Designing an antibody Fv against shikimate kinase

The target was shikimate kinase from Amycolatopsis: MTWDPFGTLHQALWIGGAPWTGKSTVARLLAERHGLTTYHHDDRARPGNPLPDDLPVGDQLTVMMAEFGNRFRCAVDDLRALTSPRPILAEGRGLRPELVAPLVDSPGRMVVLVPTELFRQHQLRHRPDGPAIPEQRTRLTRDRMLAAHAVRAARDLGIRVIEIDGKLDPAGVTDVVAEHFHAYLDFEVSER

The starting Fv, with each chain numbered sequentially, was: VH: EVQLVESGGGLVQPGGSLRLSCAASGFTFDQAFIHWVRQSPGKGLEWVARIYVLVDVTRYADSVKGRFTISADTSKNTAYLQMNSLRAEDTAIYYCSREYFIPLIRFDYWGQGTLVTVSS VL: DIQMTQSPILLSASVGDRVTITCRASQDVYKALAWYQQRTNGSPRLLIYSASNLQSGVPSRFSGSRSGTDFTLTISSLQPEDEADYYCQQALGLTVTFGAGTKVEIK

Co-folded model of the target and the binder:
């Protein structure tokens, strides 16, 4: 098919979700275990337009939704240009269920990682920069709302949501994600 | 105000071709999916095709695959359905519809439809 | 290949009646199901999305529910303007499938 000439988008595996879940570490560990190539969407995005923290949260969400769309187009263009004998593992908070679902043959190709609220509060209290200032609180509220919308969309679409509570280390979380993707990771070459 | 206006329907002979247009306004065109859905006389709704405008990814029902092509021109906020090798069973009212993906709301706006008649 | 089996094909009821239309998916579609109304000579109108969410502007007498792969549209008190065809629709994954439709008639 001309829009997926190497099959890379069709075969991709997707990790979305919120900050403070260890998505990049989980993706790296999973890729090391299974010989996969990773695509780190958040690292590839150019800095977006600065958002004043004093804007109402609704206005900031509107701007961010447009930016997520633009960045997702770049991710799709990057992935469709790559060749790989194994699925590429794409991760990033901008890889939203609503954007990914139309590209996949099964909700099993995506997982969403989010912190429990208790774990989120723990991470906020132990920030290296100290307690959040008022401008940062608007951004944190916006990010929480974006994560909640992603969770709702994922559940409506049958995409698994994994809540991170800190009880598992990154290797343990990677075990859970590997189990979720197992049908795509254990596929024998001769079956194709 | 969201609007979708279909045009290009008409009478065509079997084996012929026709191009439908869906002119869109009132929303950000490349943040939506555009669908074509048809309804034959006395029958229900049948999905025909989808375009993911943002990334130019297309899908088709098996009944039209290889004969129909959906496309979009973002400079004109217009989607098209190119219909080739038309058959009598393609006779239907053709609707275009929007599916907005953030927030995810299904076919929340529909056009008025345009009639395609394939007859000798 | 997801089939949507909708029943009944025809339903005749009086104003004020509680009306229930069902739709069964051939496999799990989670909450990726919507309901549409189509009045005679009209375009389809979205009523319910994500199985149970009422679309803006739709009267509260309409509701949707899910039990596994079984989905229900309910009109709590049928009104004359509710005479129409009703369709369920799944949009999970790569294709879209509609049910065959239910015609609701007023006695």
């Amino acid at each position: 098919m001309t829009w997926d000439p190497f099959g890379t988008l069709h075969q991709a595996l997707w990790i979305g979700g919120a900050p403070w879940t260890g998505k990049s570490t989980v993706a790296r560990l999973l890729a090391e275990r299974h010989g996969l190539t990773t695509y780190h969407h958040d690292d590839r995005a150019r800095p977006g337009n600065p958002l004043p923290d004093d804007l109402p949260v609704g206005d900031q969400l509107t701007v961010m939704m447009a930016e997520f769309g633009n960045r997702f187009r770049c991710a799709v263009d990057d992935l469709r240009a790559l060749t790989s004998p194994r699925p590429i593992l794409a991760e990033g908070r901008g890889l939203r269920p609503e954007l990914v679902a139309p590209l996949v043959d099964s909700p099993g190709r995506m997982v969403v990682l989010v912190p429990t609220e208790l774990f989120r509060q723990h991470q906020l209290r132990h920030r290296p920069d100290g307690p959040a200032i008022p401008e940062q609180r608007t951004r944190l509220t916006r990010d929480r709302m974006l994560a909640a919308h992603a969770v709702r969309a994922a559940r409506d679409l049958g995409i698994r949501v994994i809540e991170i509570d800190g009880k598992l280390d990154p290797a343990g979380v990677t075990d859970v994600v590997a189990e979720h993707f197992h049908a795509y990771l254990d596929f024998e070459v001769s079956e194709r | 105000e969201v609007q979708l206006v279909e045009s290009g329907g008409g009478l065509v002979q079997p084996g012929g071709s026709l191009r439908l247009s869906c002119a869109a306004s009132g929303f950000t065109f490349d943040q939506a999916f555009i669908h074509w859905v048809r309804q034959s006389p006395g029958k229900g709704l049948e999905w025909v095709a989808r375009i993911y405008v943002l990334v130019d990814v297309t899908r088709y029902a098996d009944s039209v695959k290889g004969r129909f092509t959906i496309s979009a021109d973002t400079s004109k906020n217009t989607a098209y359905l190119q219909m080739n090798s038309l058959r009598a069973e393609d006779t239907a009212i053709y609707y275009c519809s929007r599916e907005y993906f953030i927030p995810l709301i299904r076919f929340d706006y529909w056009g008025q439809g345009t009639l395609v008649t394939v007859s000798s | 290949d997801i089939q949507m089996t909708q029943s009944p094909i025809l339903l005749s009821a009086s104003v004020g009646d509680r009306v229930t239309i069902t739709c069964r998916a051939s496999q799990d579609v989670y909450k990726a199901l919507a309901w549409y109304q189509q009045r005679t000579n009209g375009s389809p109108r979205l009523l319910i999305y994500s199985a149970s969410n009422l679309q803006s502007g739709v009267p509260s007498r309409f509701s949707g529910s899910r039990s596994g792969t079984d989905f229900t549209l309910t009109i709590s008190s049928l009104q004359p303007e509710d005479e129409a065809d009703y369709y369920c629709q799944q949009a999970l994954g790569l294709t879209v499938t509609f049910g065959a439709g239910t015609k609701v008639e007023i006695k």

All structures and binding effects here came from computation, not from experiment.

The first step combined VH p.Leu54Trp and p.Thr58Phe. Leu54 had rested against target Gly69 and Arg73, while Thr58 grazed target Trp3. Computed binding went down, and the parent sequence was kept. Both aromatics found contacts, Trp54 with target Gly69 and Leu99 and Phe58 with Trp3, but VH Ile102 lost its contact with Leu99. The added bulk may have disturbed the neighbouring packing.

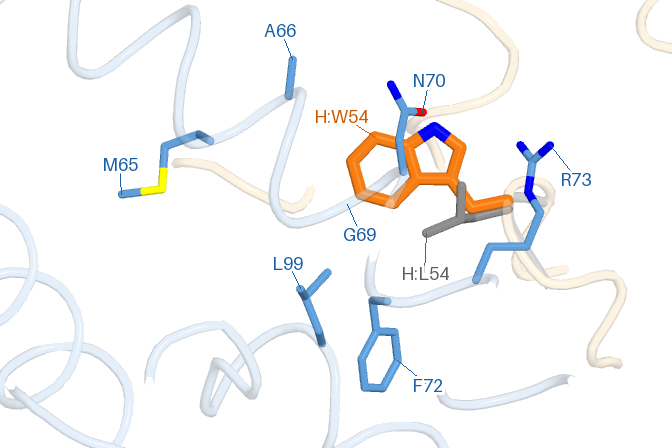
VH p.Leu54Trp near target Gly69, Arg73 and Leu99, with the old side chain gray, the new one orange and the target blue. Dashes in these pictures mark polar contacts in a single prediction; the text goes by what most predictions agree on, which may be fewer bonds.

Next came VH p.Val53Ile, at a position with no lasting contact, and VH p.Phe101Trp, where the ring lay on target Leu99. The variant was predicted to bind more tightly and became the parent sequence. Trp101 spanned target Met65, Glu98 and Leu99, while Ile53 stayed out of contact. The larger ring probably covered this partly hydrophobic helical surface better, though an indirect contribution from Ile53 remained possible.

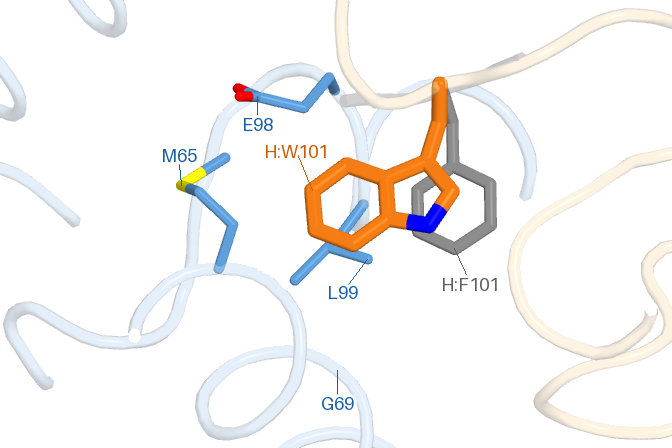
VH p.Phe101Trp with target Met65, Glu98 and Leu99.

Step three paired VH p.Gln31Asn with VL p.Leu94Tyr. Gln31 had touched target Ala66, and Leu94 target Val104 and Asp105. Predicted binding was weaker, so neither was kept. Tyr94 additionally reached target His10, but the shorter Asn31 lost contact. Which replacement was responsible was unclear.

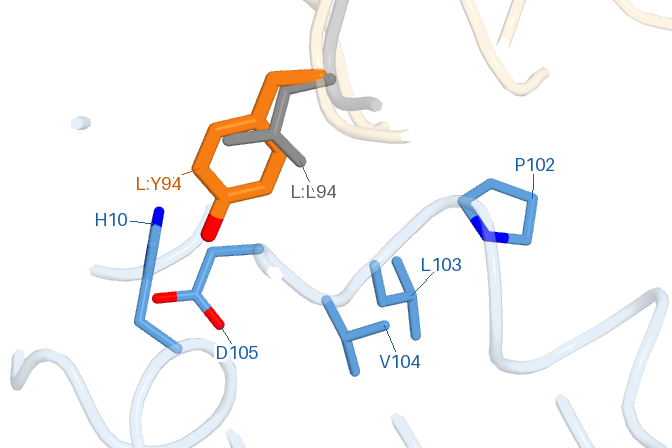
VL p.Leu94Tyr beside target His10, Val104 and Asp105.

In step four, VH p.Phe33Leu and p.Tyr52Ser replaced two rings that sat on target Pro102. Tyr52 also covered target Leu99 and Leu103 and hydrogen-bonded to the Leu99 backbone. The modelled interface deteriorated sharply, and the pair was dropped. The Fv could not be placed reliably, plausibly because serine was too small and polar to cover that hydrophobic patch.

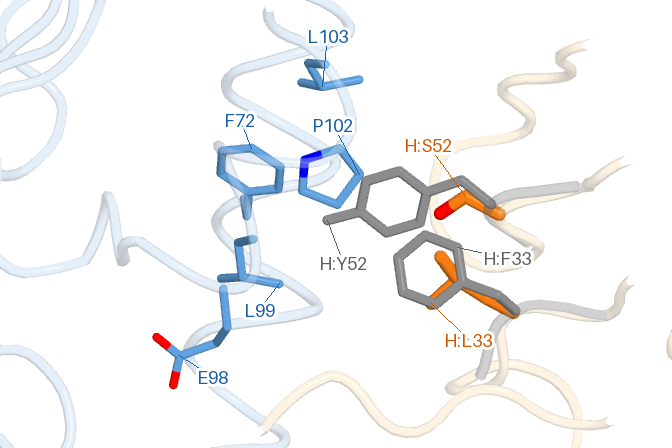
VH p.Tyr52Ser and p.Phe33Leu, overlaid on the parent's pose, near target Leu99, Pro102 and Leu103.

VH p.Tyr52Pro then replaced the same tyrosine, alongside VH p.Thr58Tyr, where the backbone had hydrogen-bonded to target Trp3. Predicted binding was far weaker, leaving the parent sequence unchanged. Again no dependable complex emerged. Proline removed the ring and may have distorted CDR-H2, although Tyr58 could also have contributed.

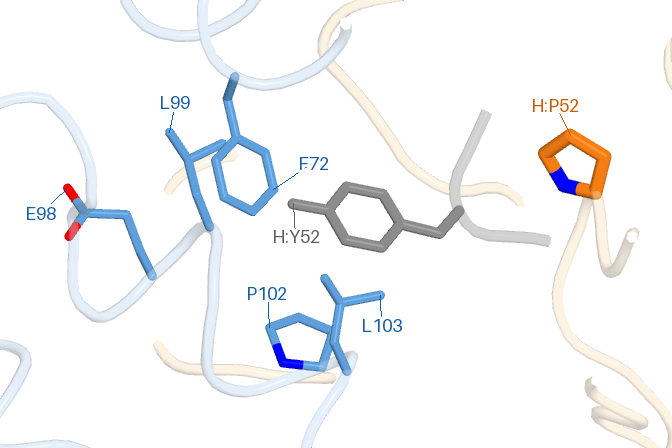
VH p.Tyr52Pro, overlaid on the parent's pose, near target Leu99, Pro102 and Leu103.

Step six introduced VH p.Pro103Val, at a residue without stable contact, and VL p.Leu92Arg, at one lying against target Leu157. Computed binding hardly moved, and the parent sequence stayed. Val103 only brushed target His149, and Arg92 target Pro107 and Leu157, suggesting that neither position carried much of the interface.

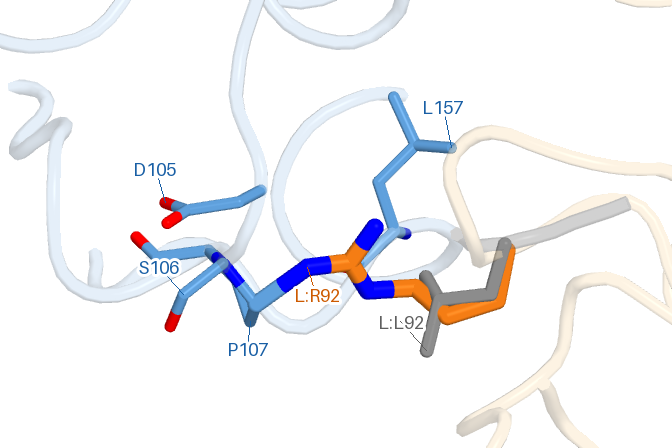
VL p.Leu92Arg near target Pro107 and Leu157.

Step seven tried VH p.Pro103Arg at that non-contacting proline, with VL p.Leu94Tyr again beside target Val104 and Asp105. The modelled interface improved, and both were carried forward. Tyr94 kept those contacts and this time hydrogen-bonded to target His10, whereas Arg103 merely skimmed target Thr62. The hydroxyl's bond was a plausible gain, but tyrosine had also appeared in the weaker third variant, so its value seemed to depend on the accompanying replacement.

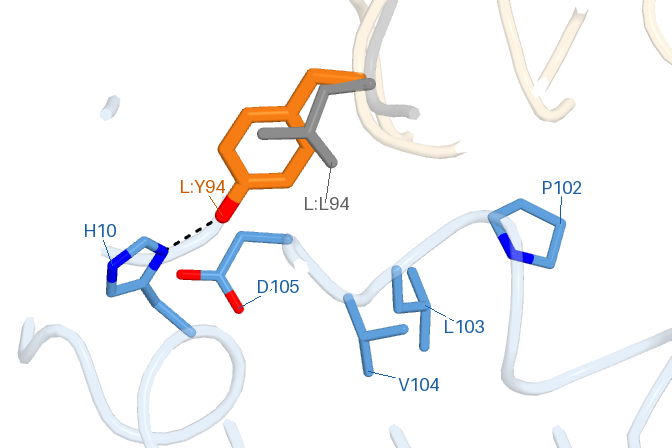
VL p.Leu94Tyr with target His10, Val104 and Asp105.

Step eight combined VH p.Tyr52His with three reversions, VH p.Trp101Phe, VH p.Arg103Pro and VL p.Tyr94Leu. On the target, Tyr52 had engaged Leu99, Pro102 and Leu103, Trp101 Gly69 and Leu99, Arg103 marginally Thr62, and Tyr94 His10, Val104 and Asp105. Computed binding fell steeply, and the set was discarded. His52 only grazed Leu99, Phe101 lost Gly69, and Leu94 could not bond to His10. A salt bridge from VH Asp30 to target Arg73 also vanished. These losses probably added up.

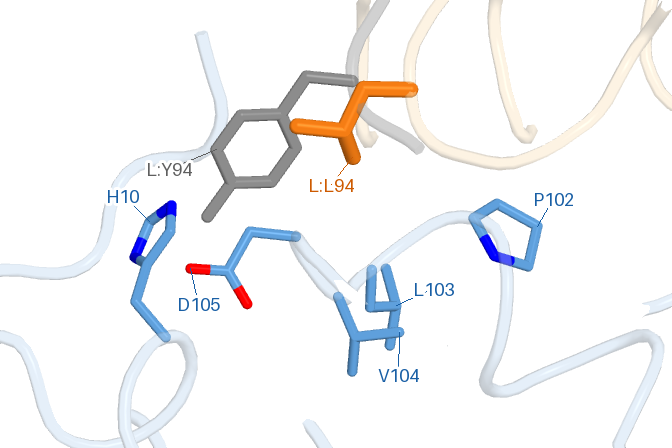
VL p.Tyr94Leu near target His10, Val104 and Asp105.

The ninth step made VH p.Leu54Glu and VL p.Tyr30Trp. Leu54 had lain against target Gly69 and Arg73, and Tyr30 against target Leu157 and Gly158. This Fv was predicted to bind much more weakly and was set aside. Its placement was too uncertain to read contacts. Despite the nearby arginine, glutamate may have been a poor substitute for nonpolar packing, or tryptophan may have crowded the other site.

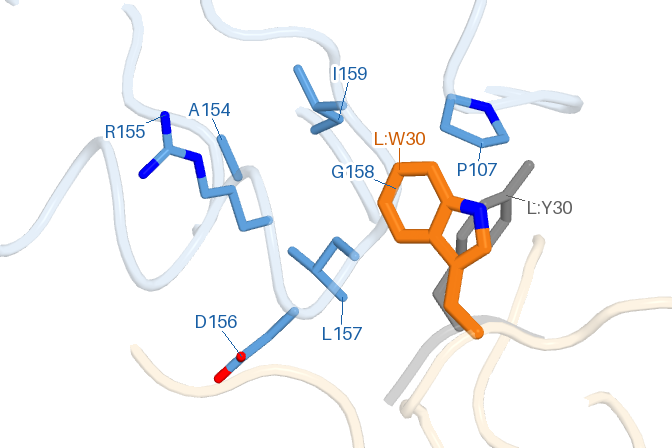
VL p.Tyr30Trp, overlaid on the parent's pose, near target Leu157 and Gly158.

Step ten brought VH p.Asp30Lys, p.Tyr52Phe and p.Val55Glu together with VL p.Tyr30Leu. Asp30 had paired with target Arg73, Tyr52 with the target patch around Pro102, Val55 with target Phe72 and Val76, and Tyr30 with target Leu157 and Gly158. The modelled interface deteriorated badly, so none was retained. No credible binding arrangement was found. Lysine facing an arginine and glutamate facing hydrophobic residues were both reasonable suspects.

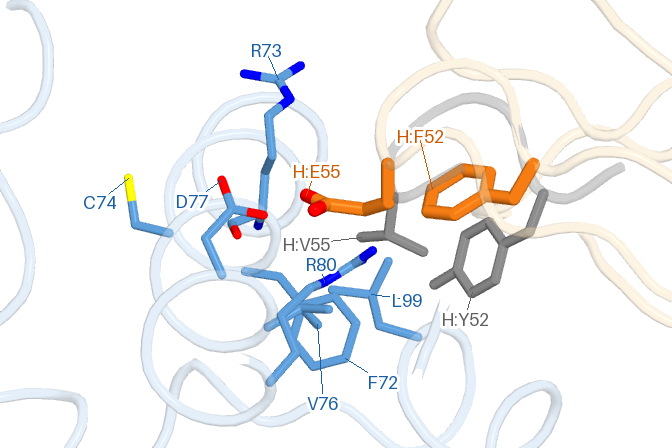
VH p.Val55Glu and p.Tyr52Phe, overlaid on the parent's pose, near target Phe72, Val76 and Leu99.

Step eleven comprised VH p.Phe33Ile, p.Tyr52Phe, p.Ile105Ser and p.Arg106Pro. Phe33 and Tyr52 had shared target Pro102, Ile105 had no regular partner, and Arg106 brushed target Leu157. Predicted binding was stronger, and all four entered the parent sequence. Ile33 still met Pro102, and Phe52 covered target Leu99, Pro102 and Leu103 without the old hydrogen bond, so the hydroxyl appeared dispensable. Ser105 and Pro106 made no stable contact but may have reshaped CDR-H3. Hydrogen bonds also formed from VH Thr58 to target Trp3 and from VL Ala32 to target Asp156. No single replacement could be credited.

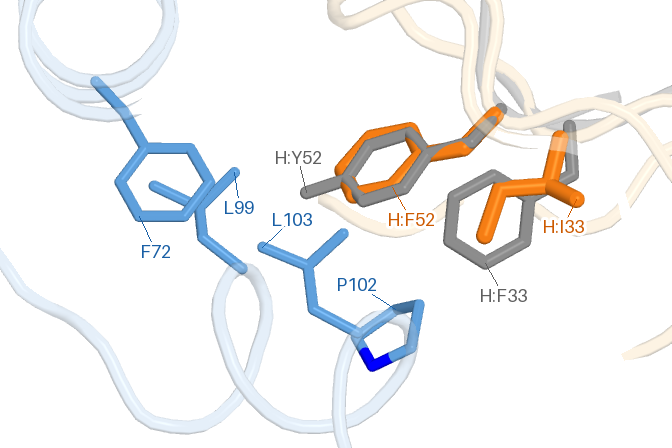
VH p.Tyr52Phe and p.Phe33Ile with target Leu99, Pro102 and Leu103.

In step twelve, VH p.Val55Tyr replaced the valine on target Phe72 and Val76, and VL p.Tyr30Leu the ring on target Pro107, Leu157 and Gly158. Computed binding dropped heavily, and the parent sequence stood. The model settled on no reliable complex. Tyrosine may have overfilled the valine's niche, but Leu30 had also been present in step ten, so losing the VL ring was an equally plausible cause.

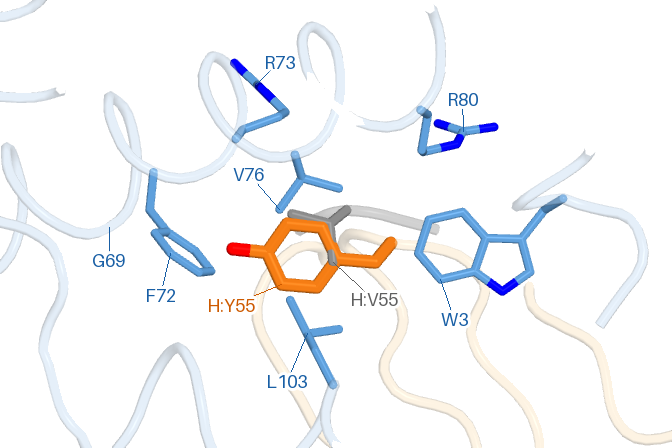
VH p.Val55Tyr, overlaid on the parent's pose, near target Phe72, Val76 and Arg80.

VH p.Arg59Ser and VL p.Val29Leu followed. Arg59 had leaned on target Trp3, and Val29 had only glanced off target Asp156. Predicted binding was essentially unchanged, and the pair was not adopted. Neither new residue held a contact, but VL Tyr94 picked up target Trp3 and a bond to the target Leu103 backbone, perhaps compensating.

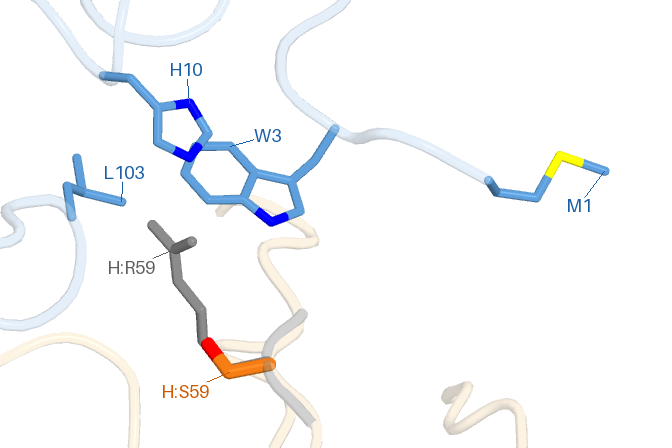
VH p.Arg59Ser near target Trp3.

Step fourteen joined VH p.Phe52Ile, at the ring covering target Leu99, Pro102 and Leu103, with VH p.Ile102Val, at a residue touching target Thr62 and Met65. The variant was predicted to bind more weakly and was not kept. Ile52 retained only Pro102, and Val102 only Met65. Both remained hydrophobic, so shorter reach was the likely problem.

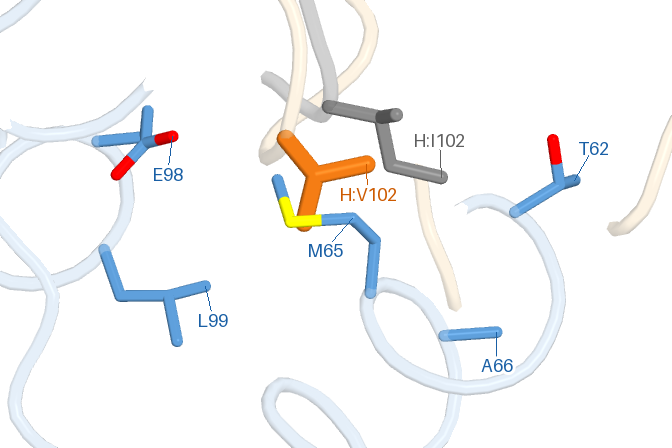
VH p.Ile102Val near target Thr62 and Met65.

Step fifteen tested VH p.Leu54Pro and p.Arg59Leu, where the old side chains had met target Gly69 and Arg73, and target Trp3, respectively. Computed binding went down, so the parent sequence remained. Pro54 preserved the backbone hydrogen bond to Arg73 but lost the packing, and Leu59 scarcely reached Trp3. Since losing Arg59 had been tolerated earlier, proline was the likelier cause.

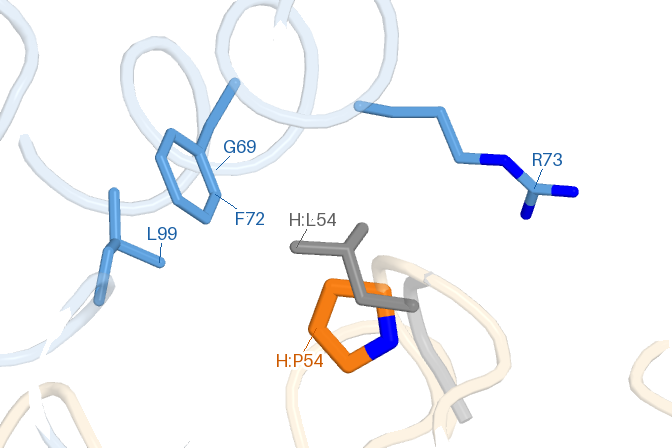
VH p.Leu54Pro near target Gly69 and Arg73.

Step sixteen combined VH p.Phe52Trp, on the target Leu99, Pro102 and Leu103 patch, with VH p.Ile102Val, again beside target Thr62 and Met65. The modelled interface deteriorated, and both were dropped. Trp52 kept the patch and added target Phe72, which VH Val55 lost, while Val102 again missed Thr62. The larger ring may simply have displaced a neighbour, though the valine shared with step fourteen could have explained both declines.

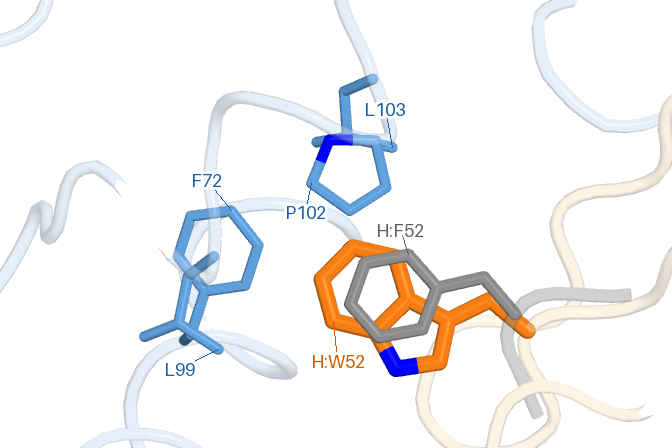
VH p.Phe52Trp with target Phe72, Leu99, Pro102 and Leu103.

The best design came from step eleven and was predicted to bind far more tightly than the start, with a confidently modelled interface: VH: EVQLVESGGGLVQPGGSLRLSCAASGFTFDQAIIHWVRQSPGKGLEWVARIFILVDVTRYADSVKGRFTISADTSKNTAYLQMNSLRAEDTAIYYCSREYWIRLSPFDYWGQGTLVTVSS VL: DIQMTQSPILLSASVGDRVTITCRASQDVYKALAWYQQRTNGSPRLLIYSASNLQSGVPSRFSGSRSGTDFTLTISSLQPEDEADYYCQQALGYTVTFGAGTKVEIK

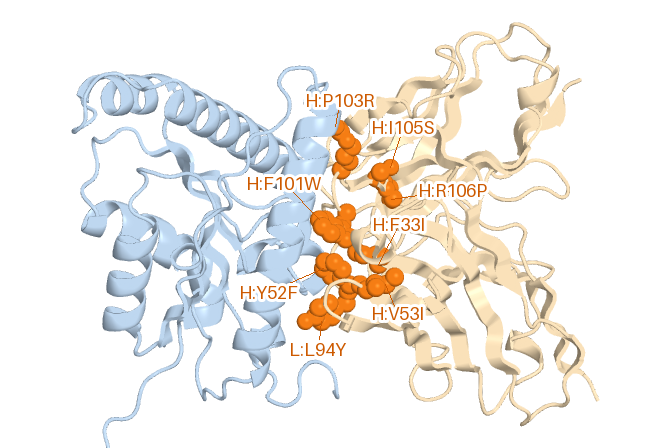
The final complex, with the target pale blue, the Fv pale orange and side chains differing from the start as orange spheres.

Overall, the predictions favored close hydrophobic coverage of the target's helices. That meant a phenyl ring at VH 52 over target Leu99, Pro102 and Leu103, with VH Ile33 alongside, and VH Trp101 and Ile102 around target Met65. It also meant VH Leu54 against target Gly69 and Arg73, compact VH Val55 against target Phe72 and Val76, and VL Tyr30 over target Leu157 and Gly158.

The favored polar contacts were VH Asp30 with target Arg73, VH Arg50 with the target Pro102 backbone, VH Thr58 with target Trp3, VL Tyr94 with target His10, and the VL Lys31 and Ala32 backbone with target Asp156. VH 59 and VL 29 and 92 looked more tolerant. The predictions disfavored small or polar residues at VH 52, charge or extra bulk at VH 54 and 55, aromatics at VH 58, a shorter VH 102 and replacement of VL Tyr30, although each was tested only alongside other replacements.